A phenylalanine sits on a glycine-rich loop at one edge of this binding site, and around it lies a surface rich in aspartate and glutamate, with further aromatic rings set among the charges. The target is a DUF2513 domain-containing protein from Hyphomicrobiales, and its partner is a 92-residue minibinder.

Target sequence: MKRDMDLVRKILIAIENSVDDEPGTIDLPHDDYNDVTVFQHVRLMHEGNLIHAVEGRGFDKSAPWYPHSLTWHGHDFLDAVRDDAIWARVRMREKESGYTLPLEGLYQLAIFELNNKLGLIGG

Starting binder: SEEKEVRRFAYKIGYAVMRYSETGEPLKRLRNFSESKKRFLRYLYEFLKTHSISEERKALEFLRSKLNLENREERITFRALQLFLRRYRESQ

Predicted starting complex, target first:
Amino acid sequence: MKRDMDLVRKILIAIENSVDDEPGTIDLPHDDYNDVTVFQHVRLMHEGNLIHAVEGRGFDKSAPWYPHSLTWHGHDFLDAVRDDAIWARVRMREKESGYTLPLEGLYQLAIFELNNKLGLIGG
Amino acid sequence: SEEKEVRRFAYKIGYAVMRYSETGEPLKRLRNFSESKKRFLRYLYEFLKTHSISEERKALEFLRSKLNLENREERITFRALQLFLRRYRESQ
Repeated sequence: MKRDMDLVRKILIAIENSVDDEPGTIDLPHDDYNDVTVFQHVRLMHEGNLIHAVEGRGFDKSAPWYPHSLTWHGHDFLDAVRDDAIWARVRMREKESGYTLPLEGLYQLAIFELNNKLGLIGG
Repeated sequence: SEEKEVRRFAYKIGYAVMRYSETGEPLKRLRNFSESKKRFLRYLYEFLKTHSISEERKALEFLRSKLNLENREERITFRALQLFLRRYRESQ
């Protein structure tokens, strides 16, 4: 399964918008994604230290995953990519490059686009 | 849609059941839940005090007796239970 960074961003937003920090209370973006894909991304994001999450025990084959909060790193990433216009430009530049960028690469590109938008990068 | 709400709540039922089976404690933070979902959870915990969630037929019969399925919100909680129990059975 290839990581879907649009889904990753949506999951981060959903966790940040939650009024509760208890696992199992957050509305995840199941509307546009099948449940297994969402669970696998929550697991990968937990393993990658973007979020805190717990595995659903009592399922032998296809365990759900329940996020409950963002890590510090998760907050930093989301702060860089939350804006739709910034994210669209980041994804376009990734596509134009012909490469699949790692998380750090997407983050640095988002910071660049944010600085450019704020006028902090001189021409 | 009602189908999307059913899937979302079935996922949350899974966590509620797991936590209760591991700790004996219901969910403590319910601000994200409607009154219908909170009422459903109270009945679910009542069932789990004396039964296992693996007793699918009994769980459905108990919750069916407690809910008004003509009410959209209560119907969603019952449909979510059905979906969760099917997934639970198929995962064993």

No experiment stands behind these structures or binding outcomes; all are predictions. Each variant is compared with the template, the best design up to that point. Initially, the binder's helix 1 crosses target Phe39 and Tyr66, the following loop meets the target's acidic run from Asp20 to Glu22, and helix 4 reaches the loop phenylalanine, target Phe59.

The mutation Y15V shortens binder Tyr15, which rests against target Pro23, Gly24 and Tyr66 and makes a backbone hydrogen bond to the last. The computed result is much weaker binding. No reliable bound arrangement emerges, perhaps because valine cannot cover the surface that the ring spans. The template stays.

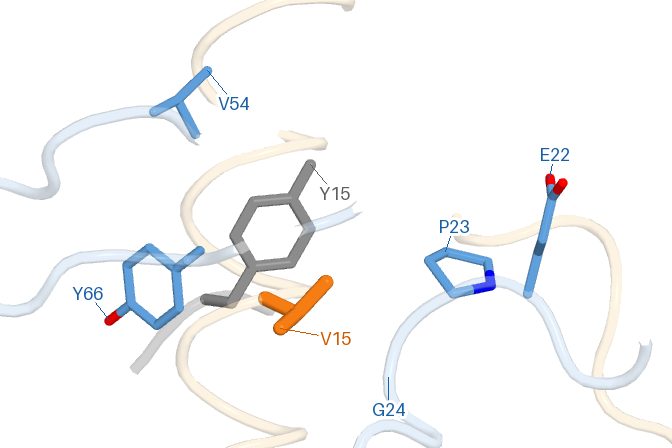
Y15V, with the old side chain gray, the new one orange, and target residues including Pro23, Gly24 and Tyr66 blue. In every panel, a dashed line is a polar contact in that particular model; some don't hold up in repeat predictions, and the text doesn't count them.

K28N, R31L and F33H alter the binder's loop. Lys28 bonds through its backbone to target Glu22, Arg31 engages target Val19 and forms a salt bridge with Asp20, and Phe33 touches target Thr25. Scoring predicts poorer binding. None of the replacements keeps a lasting contact, and binder Asn32 loses its hydrogen bonds. The loop appears to loosen as a whole, and the mutations are dropped.

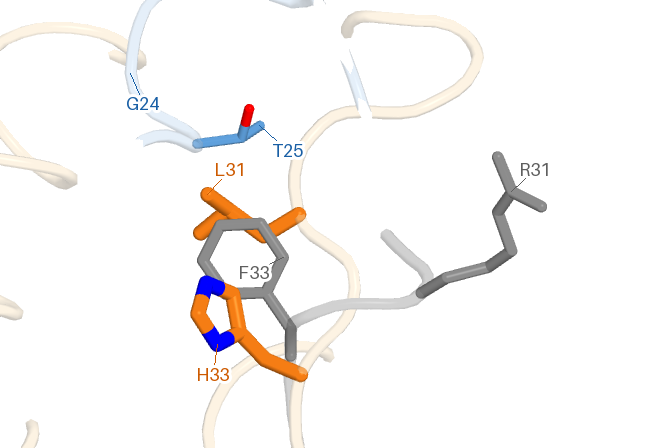
R31L and F33H near target Gly24 and Thr25, with the old binder overlaid on the new pose.

G14P, R87A and Q92L replace a glycine grazing target Tyr66, an arginine paired with target Asp35, and a glutamine bonded to the backbone of target Gly58. This form is predicted to grip less tightly. The proline meets target Phe59, but both polar links vanish and neighbouring helix 1 contacts suffer. Proline may distort the helix, though its effect cannot be separated from the others.

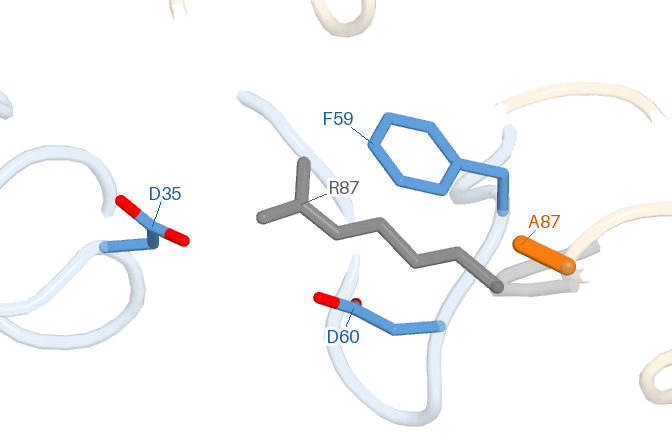
R87A beside target Asp35, Phe59 and Asp60.

Y11V trims binder Tyr11, which nestles among target Leu28, Phe39, Pro64, Trp65 and Tyr66 and hydrogen-bonds to the last two. The variant is predicted to bind less strongly. Valine retains only packing against target Phe39 and Tyr66, suggesting that this recess needs a larger side chain.

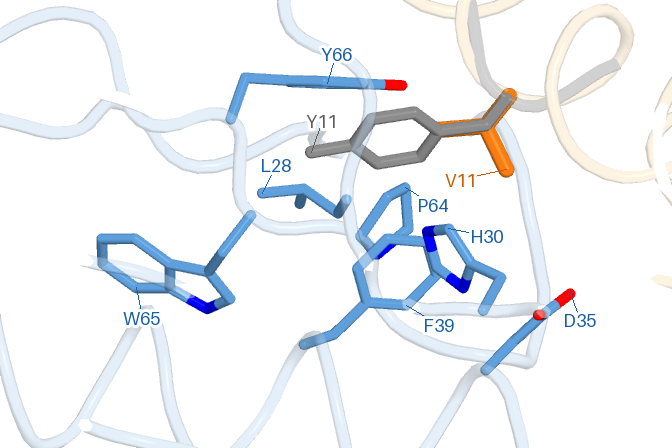
Y11V among target Leu28, Phe39, Pro64, Trp65 and Tyr66.

Y11R, Y88W and S91N change that same tyrosine, another skimming target Gly58 and Phe59, and a serine against Phe59. In a word, the prediction is worse. Binder Arg11 turns to target His30 and Asp35, while the tryptophan meets target Phe59 and the asparagine Asp60. Binder Arg7 loses its bridge to Asp35, so the variant seems merely to exchange salt bridges while giving up aromatic packing.

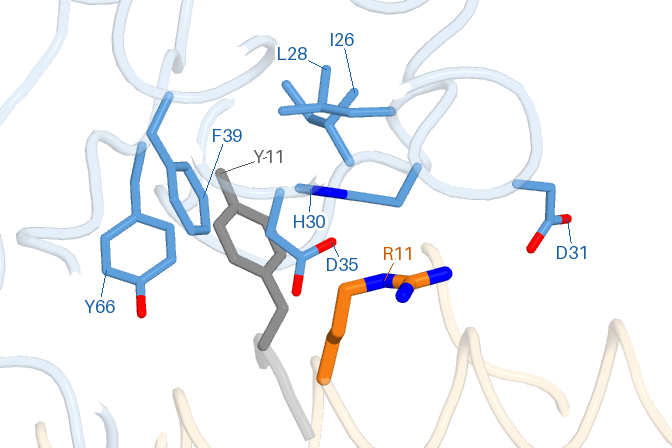
Y11R with target His30, Asp35, Phe39 and Tyr66.

F84Y adds a hydroxyl to binder Phe84, a helix 4 ring lying against target Phe59. Computed binding is essentially unaltered. The ring contact survives, which probably explains the tolerance. Binder Arg87 also reaches that target ring, while binder Gln92 loses its bond to target Gly58. The mutation is not kept.

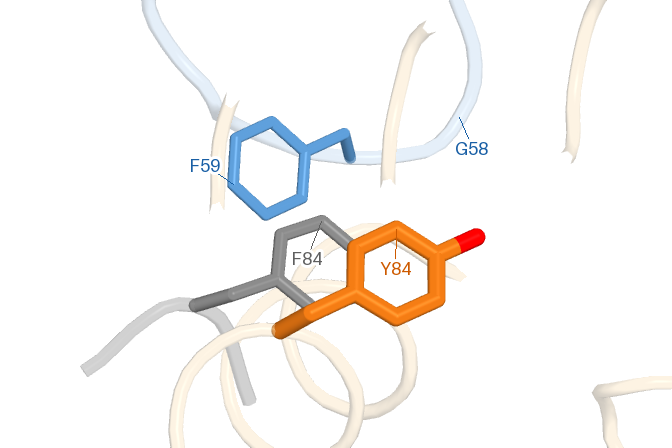
F84Y beside target Gly58 and Phe59.

Y15R, M18K and R87E replace the tyrosine over target Pro23, Gly24 and Tyr66, a methionine against target Gly56 and Arg57, and the arginine paired with target Asp35. Scoring predicts far poorer binding, and the binder cannot be placed with confidence. Losing the ring may suffice, as with Y15V, but the lysine and glutamate could also each face a like charge.

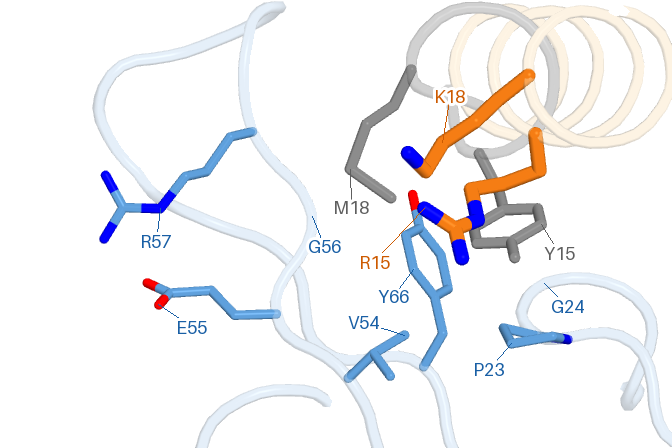
Y15R and M18K near target Pro23, Gly24, Gly56, Arg57 and Tyr66.

Y88I puts a branched aliphatic group in place of binder Tyr88, which only brushes target Gly58 and Phe59. This form is expected to grip about as tightly. Isoleucine settles against Phe59 and binder Ser91 reaches target Lys61, but binder Gln92 loses its hydrogen bond. The changes may cancel, and the starting design remains the template.

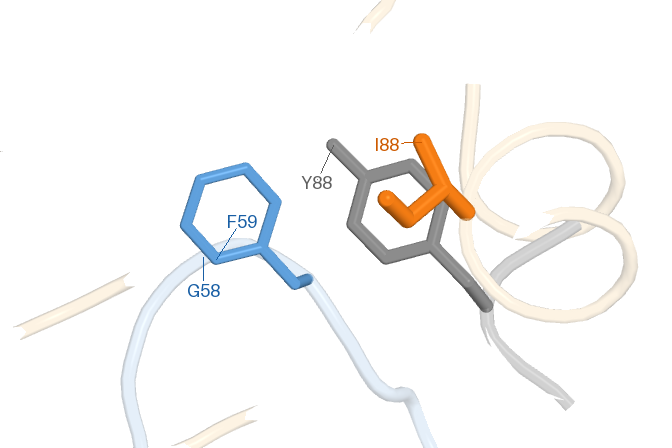
Y88I beside target Gly58 and Phe59.

R7S and Q82E come together. Binder Arg7 bonds to the backbone of target His30 and pairs with Asp35, whereas binder Gln82 has no regular partner on the target. The variant is expected to bind more strongly, and it becomes the template. The serine scarcely reaches Asp35 and the glutamate makes no lasting contact, so these contacts do not explain the gain, and neither mutation can claim it alone.

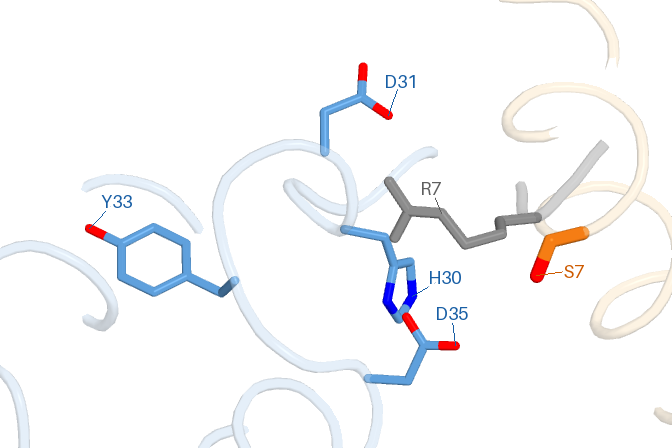
R7S near target His30, Asp31, Tyr33 and Asp35.

E22D, Y88G and E90V affect binder Glu22, paired with target Arg57; binder Tyr88, now resting on target Phe59; and binder Glu90, just within reach of target Lys61. The predicted verdict is worse. Aspartate preserves the salt bridge and valine grazes target Asp60, but glycine loses contact. Binder Val17, Met18 and Phe84 also leave target Phe59, suggesting that a hydrophobic cluster has come apart.

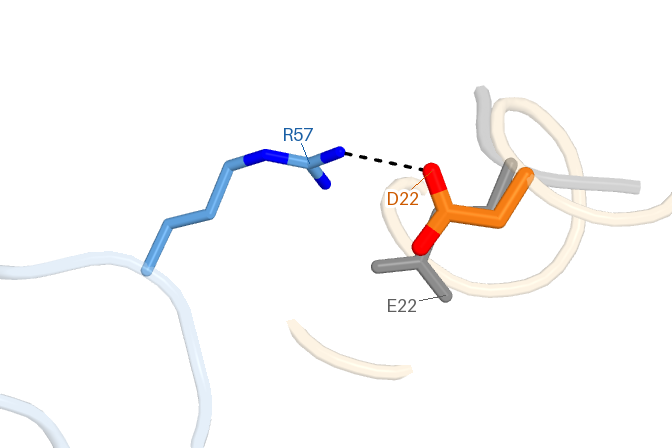
E22D opposite target Arg57.

R8K exchanges one positive side chain for another where binder Arg8 pairs with target Asp31. The calculation predicts tighter binding. Lysine keeps the salt bridge and also lies against target His30, perhaps because its slimmer end fits more readily there. The mutation joins R7S and Q82E in the template.

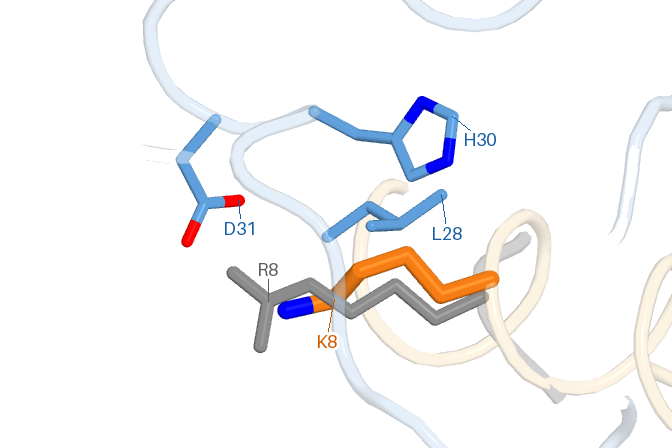
R8K with target Leu28, His30 and Asp31.

E90K reverses the charge of binder Glu90, whose backbone now bonds to target Lys61. Scoring points to poorer predicted binding. That bond persists, but binder Ser91 parts from target Asp60. Repulsion between the two lysines is plausible, although the contacts do not show it. Glutamate stays.

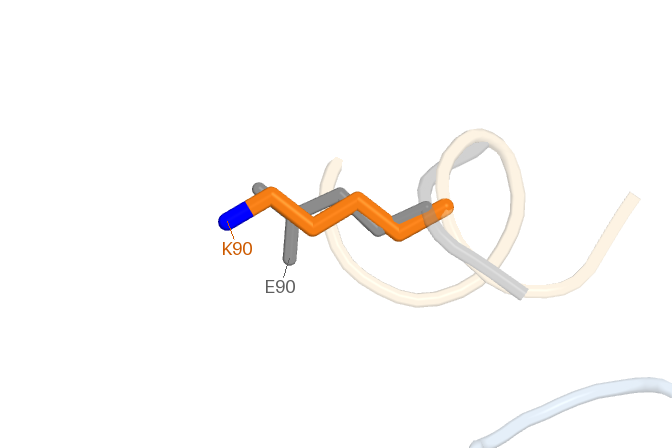
E90K, with no target residue close enough to be drawn.

Y11F and L27P alter helix 1 and the loop. Binder Tyr11 now hydrogen-bonds to target Asp35, touches Phe39, Asp60 and Pro64, and bonds through its backbone to Tyr66; binder Leu27 leans on target Glu22. This form is modelled as gripping less tightly and is set aside. Phenylalanine contacts target His30, Asp35 and Phe39 and keeps the backbone bond, and proline still meets Glu22. However, binder Arg87 and Ser91 release target Asp60, a possible cause that cannot be assigned to either mutation.

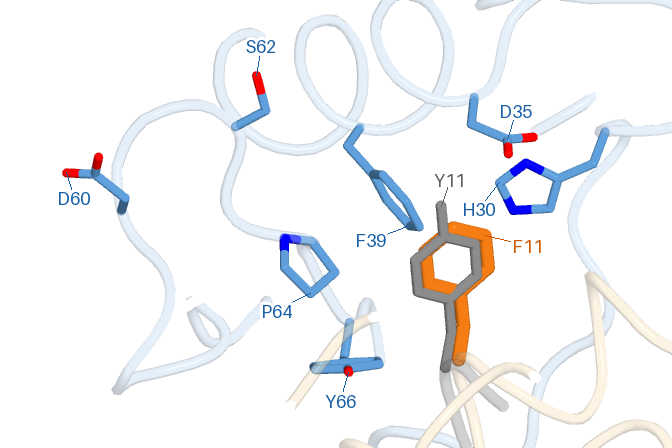
Y11F among target His30, Asp35, Phe39, Asp60 and Tyr66.

Y11F, E22Y and N71D combine the same hydroxyl removal with changes to binder Glu22 and Asn71, neither of which holds a stable target contact in this template. The variant is predicted to bind more strongly, and all three mutations are carried forward. Binder Phe11 packs with target His30, Asp35, Phe39, Asp60, Ser62 and Pro64. Binder Tyr22 and Ser21 close on target Phe59, while binder Asp71 stays unengaged. Fuller enclosure of Phe59 may help, and the opposite results with Y11F suggest that its companions matter.

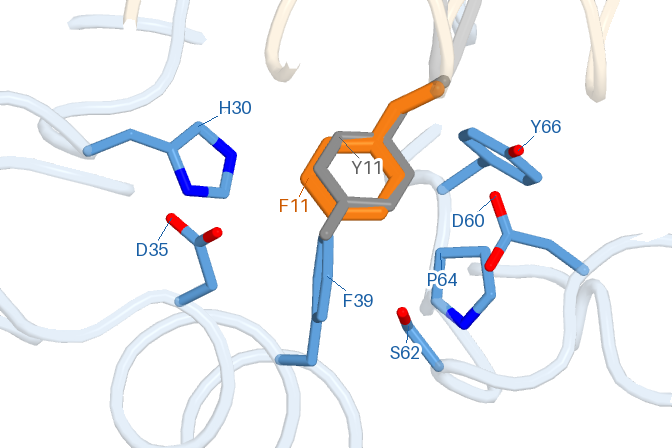
Y11F among target His30, Asp35, Phe39, Asp60, Ser62 and Pro64.

K8E, R29Q and Y88H replace the lysine at target His30 and Asp31, an arginine lying along target Asp20, Asp21 and Glu22, and a tyrosine on target Phe59. Summed up briefly, the prediction is far worse. Glutamate confronts the like charge of Asp31, glutamine keeps only Asp20, and histidine leaves the target. Binder Phe11 also loses some packing. Repulsion and lost contact probably combine, outweighing new links to target Asp35 and Arg57.

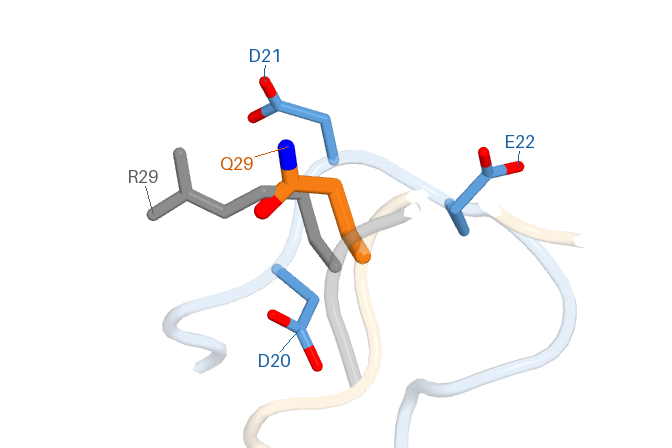
R29Q alongside target Asp20, Asp21 and Glu22.

R87E reverses the charge of binder Arg87, which now forms a salt bridge with target Asp60 and shares a backbone hydrogen bond with target Lys61. Computed binding is much weaker, with no dependable model of the complex. An acid facing Asp60 would turn attraction into repulsion, consistent with the poor showing of the other variants that remove this arginine from an acidic partner.

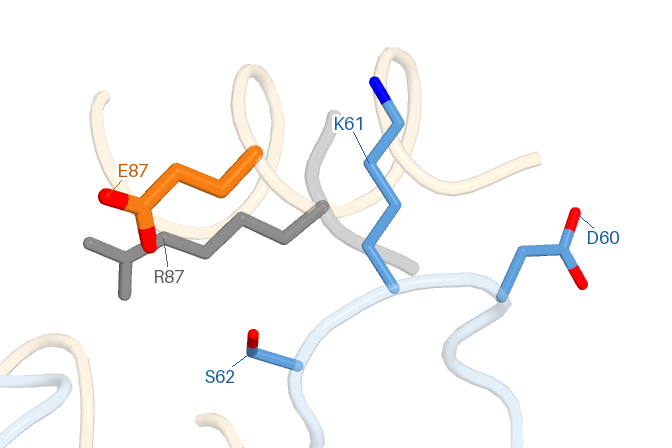
R87E near target Asp60, Lys61 and Ser62.

The best design thus carries R7S, R8K, Y11F, E22Y, N71D and Q82E. It is predicted to bind far better than the starting binder, through a confidently modelled interface.

Final binder: SEEKEVSKFAFKIGYAVMRYSYTGEPLKRLRNFSESKKRFLRYLYEFLKTHSISEERKALEFLRSKLNLEDREERITFRALELFLRRYRESQ

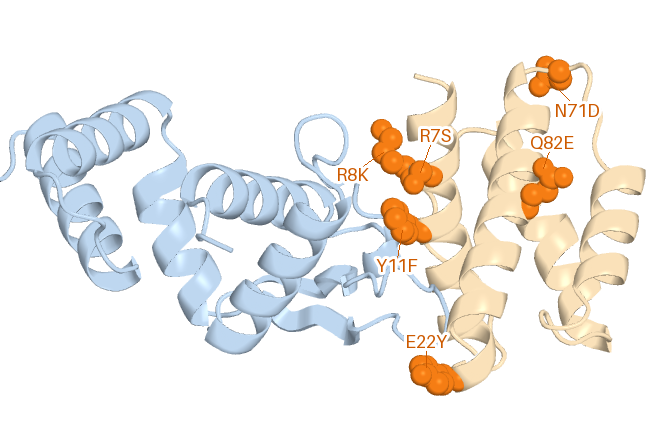
The final complex, with the target pale blue, the binder pale orange and the mutated side chains as orange spheres.

For this target, the predictions favor an aromatic centre bordered by positive charge. Binder position 11 suits phenylalanine or tyrosine against target Phe39 and Pro64, and position 15 suits tyrosine over target Gly24 and Tyr66. Target Phe59 is best surrounded by largely hydrophobic side chains, here binder Val17, Met18, Tyr22 and Tyr88, with isoleucine tolerated at 88 in the starting design. At the edges, binder Lys8 and Lys12 pair with target Asp31 and Asp27, binder Arg29 and Arg31 follow the acidic loop, and binder Arg87 holds target Asp60.

The predictions disfavor small side chains at binder positions 11 and 15, an acid at 87 and, on the evidence of combined mutations only, an acid at 8, proline in helix 1 or loss of the loop arginines. Positive charge appears useful only where it is well placed: lysine at position 90 is unfavorable, and binder Arg7 can be spared despite its salt bridge.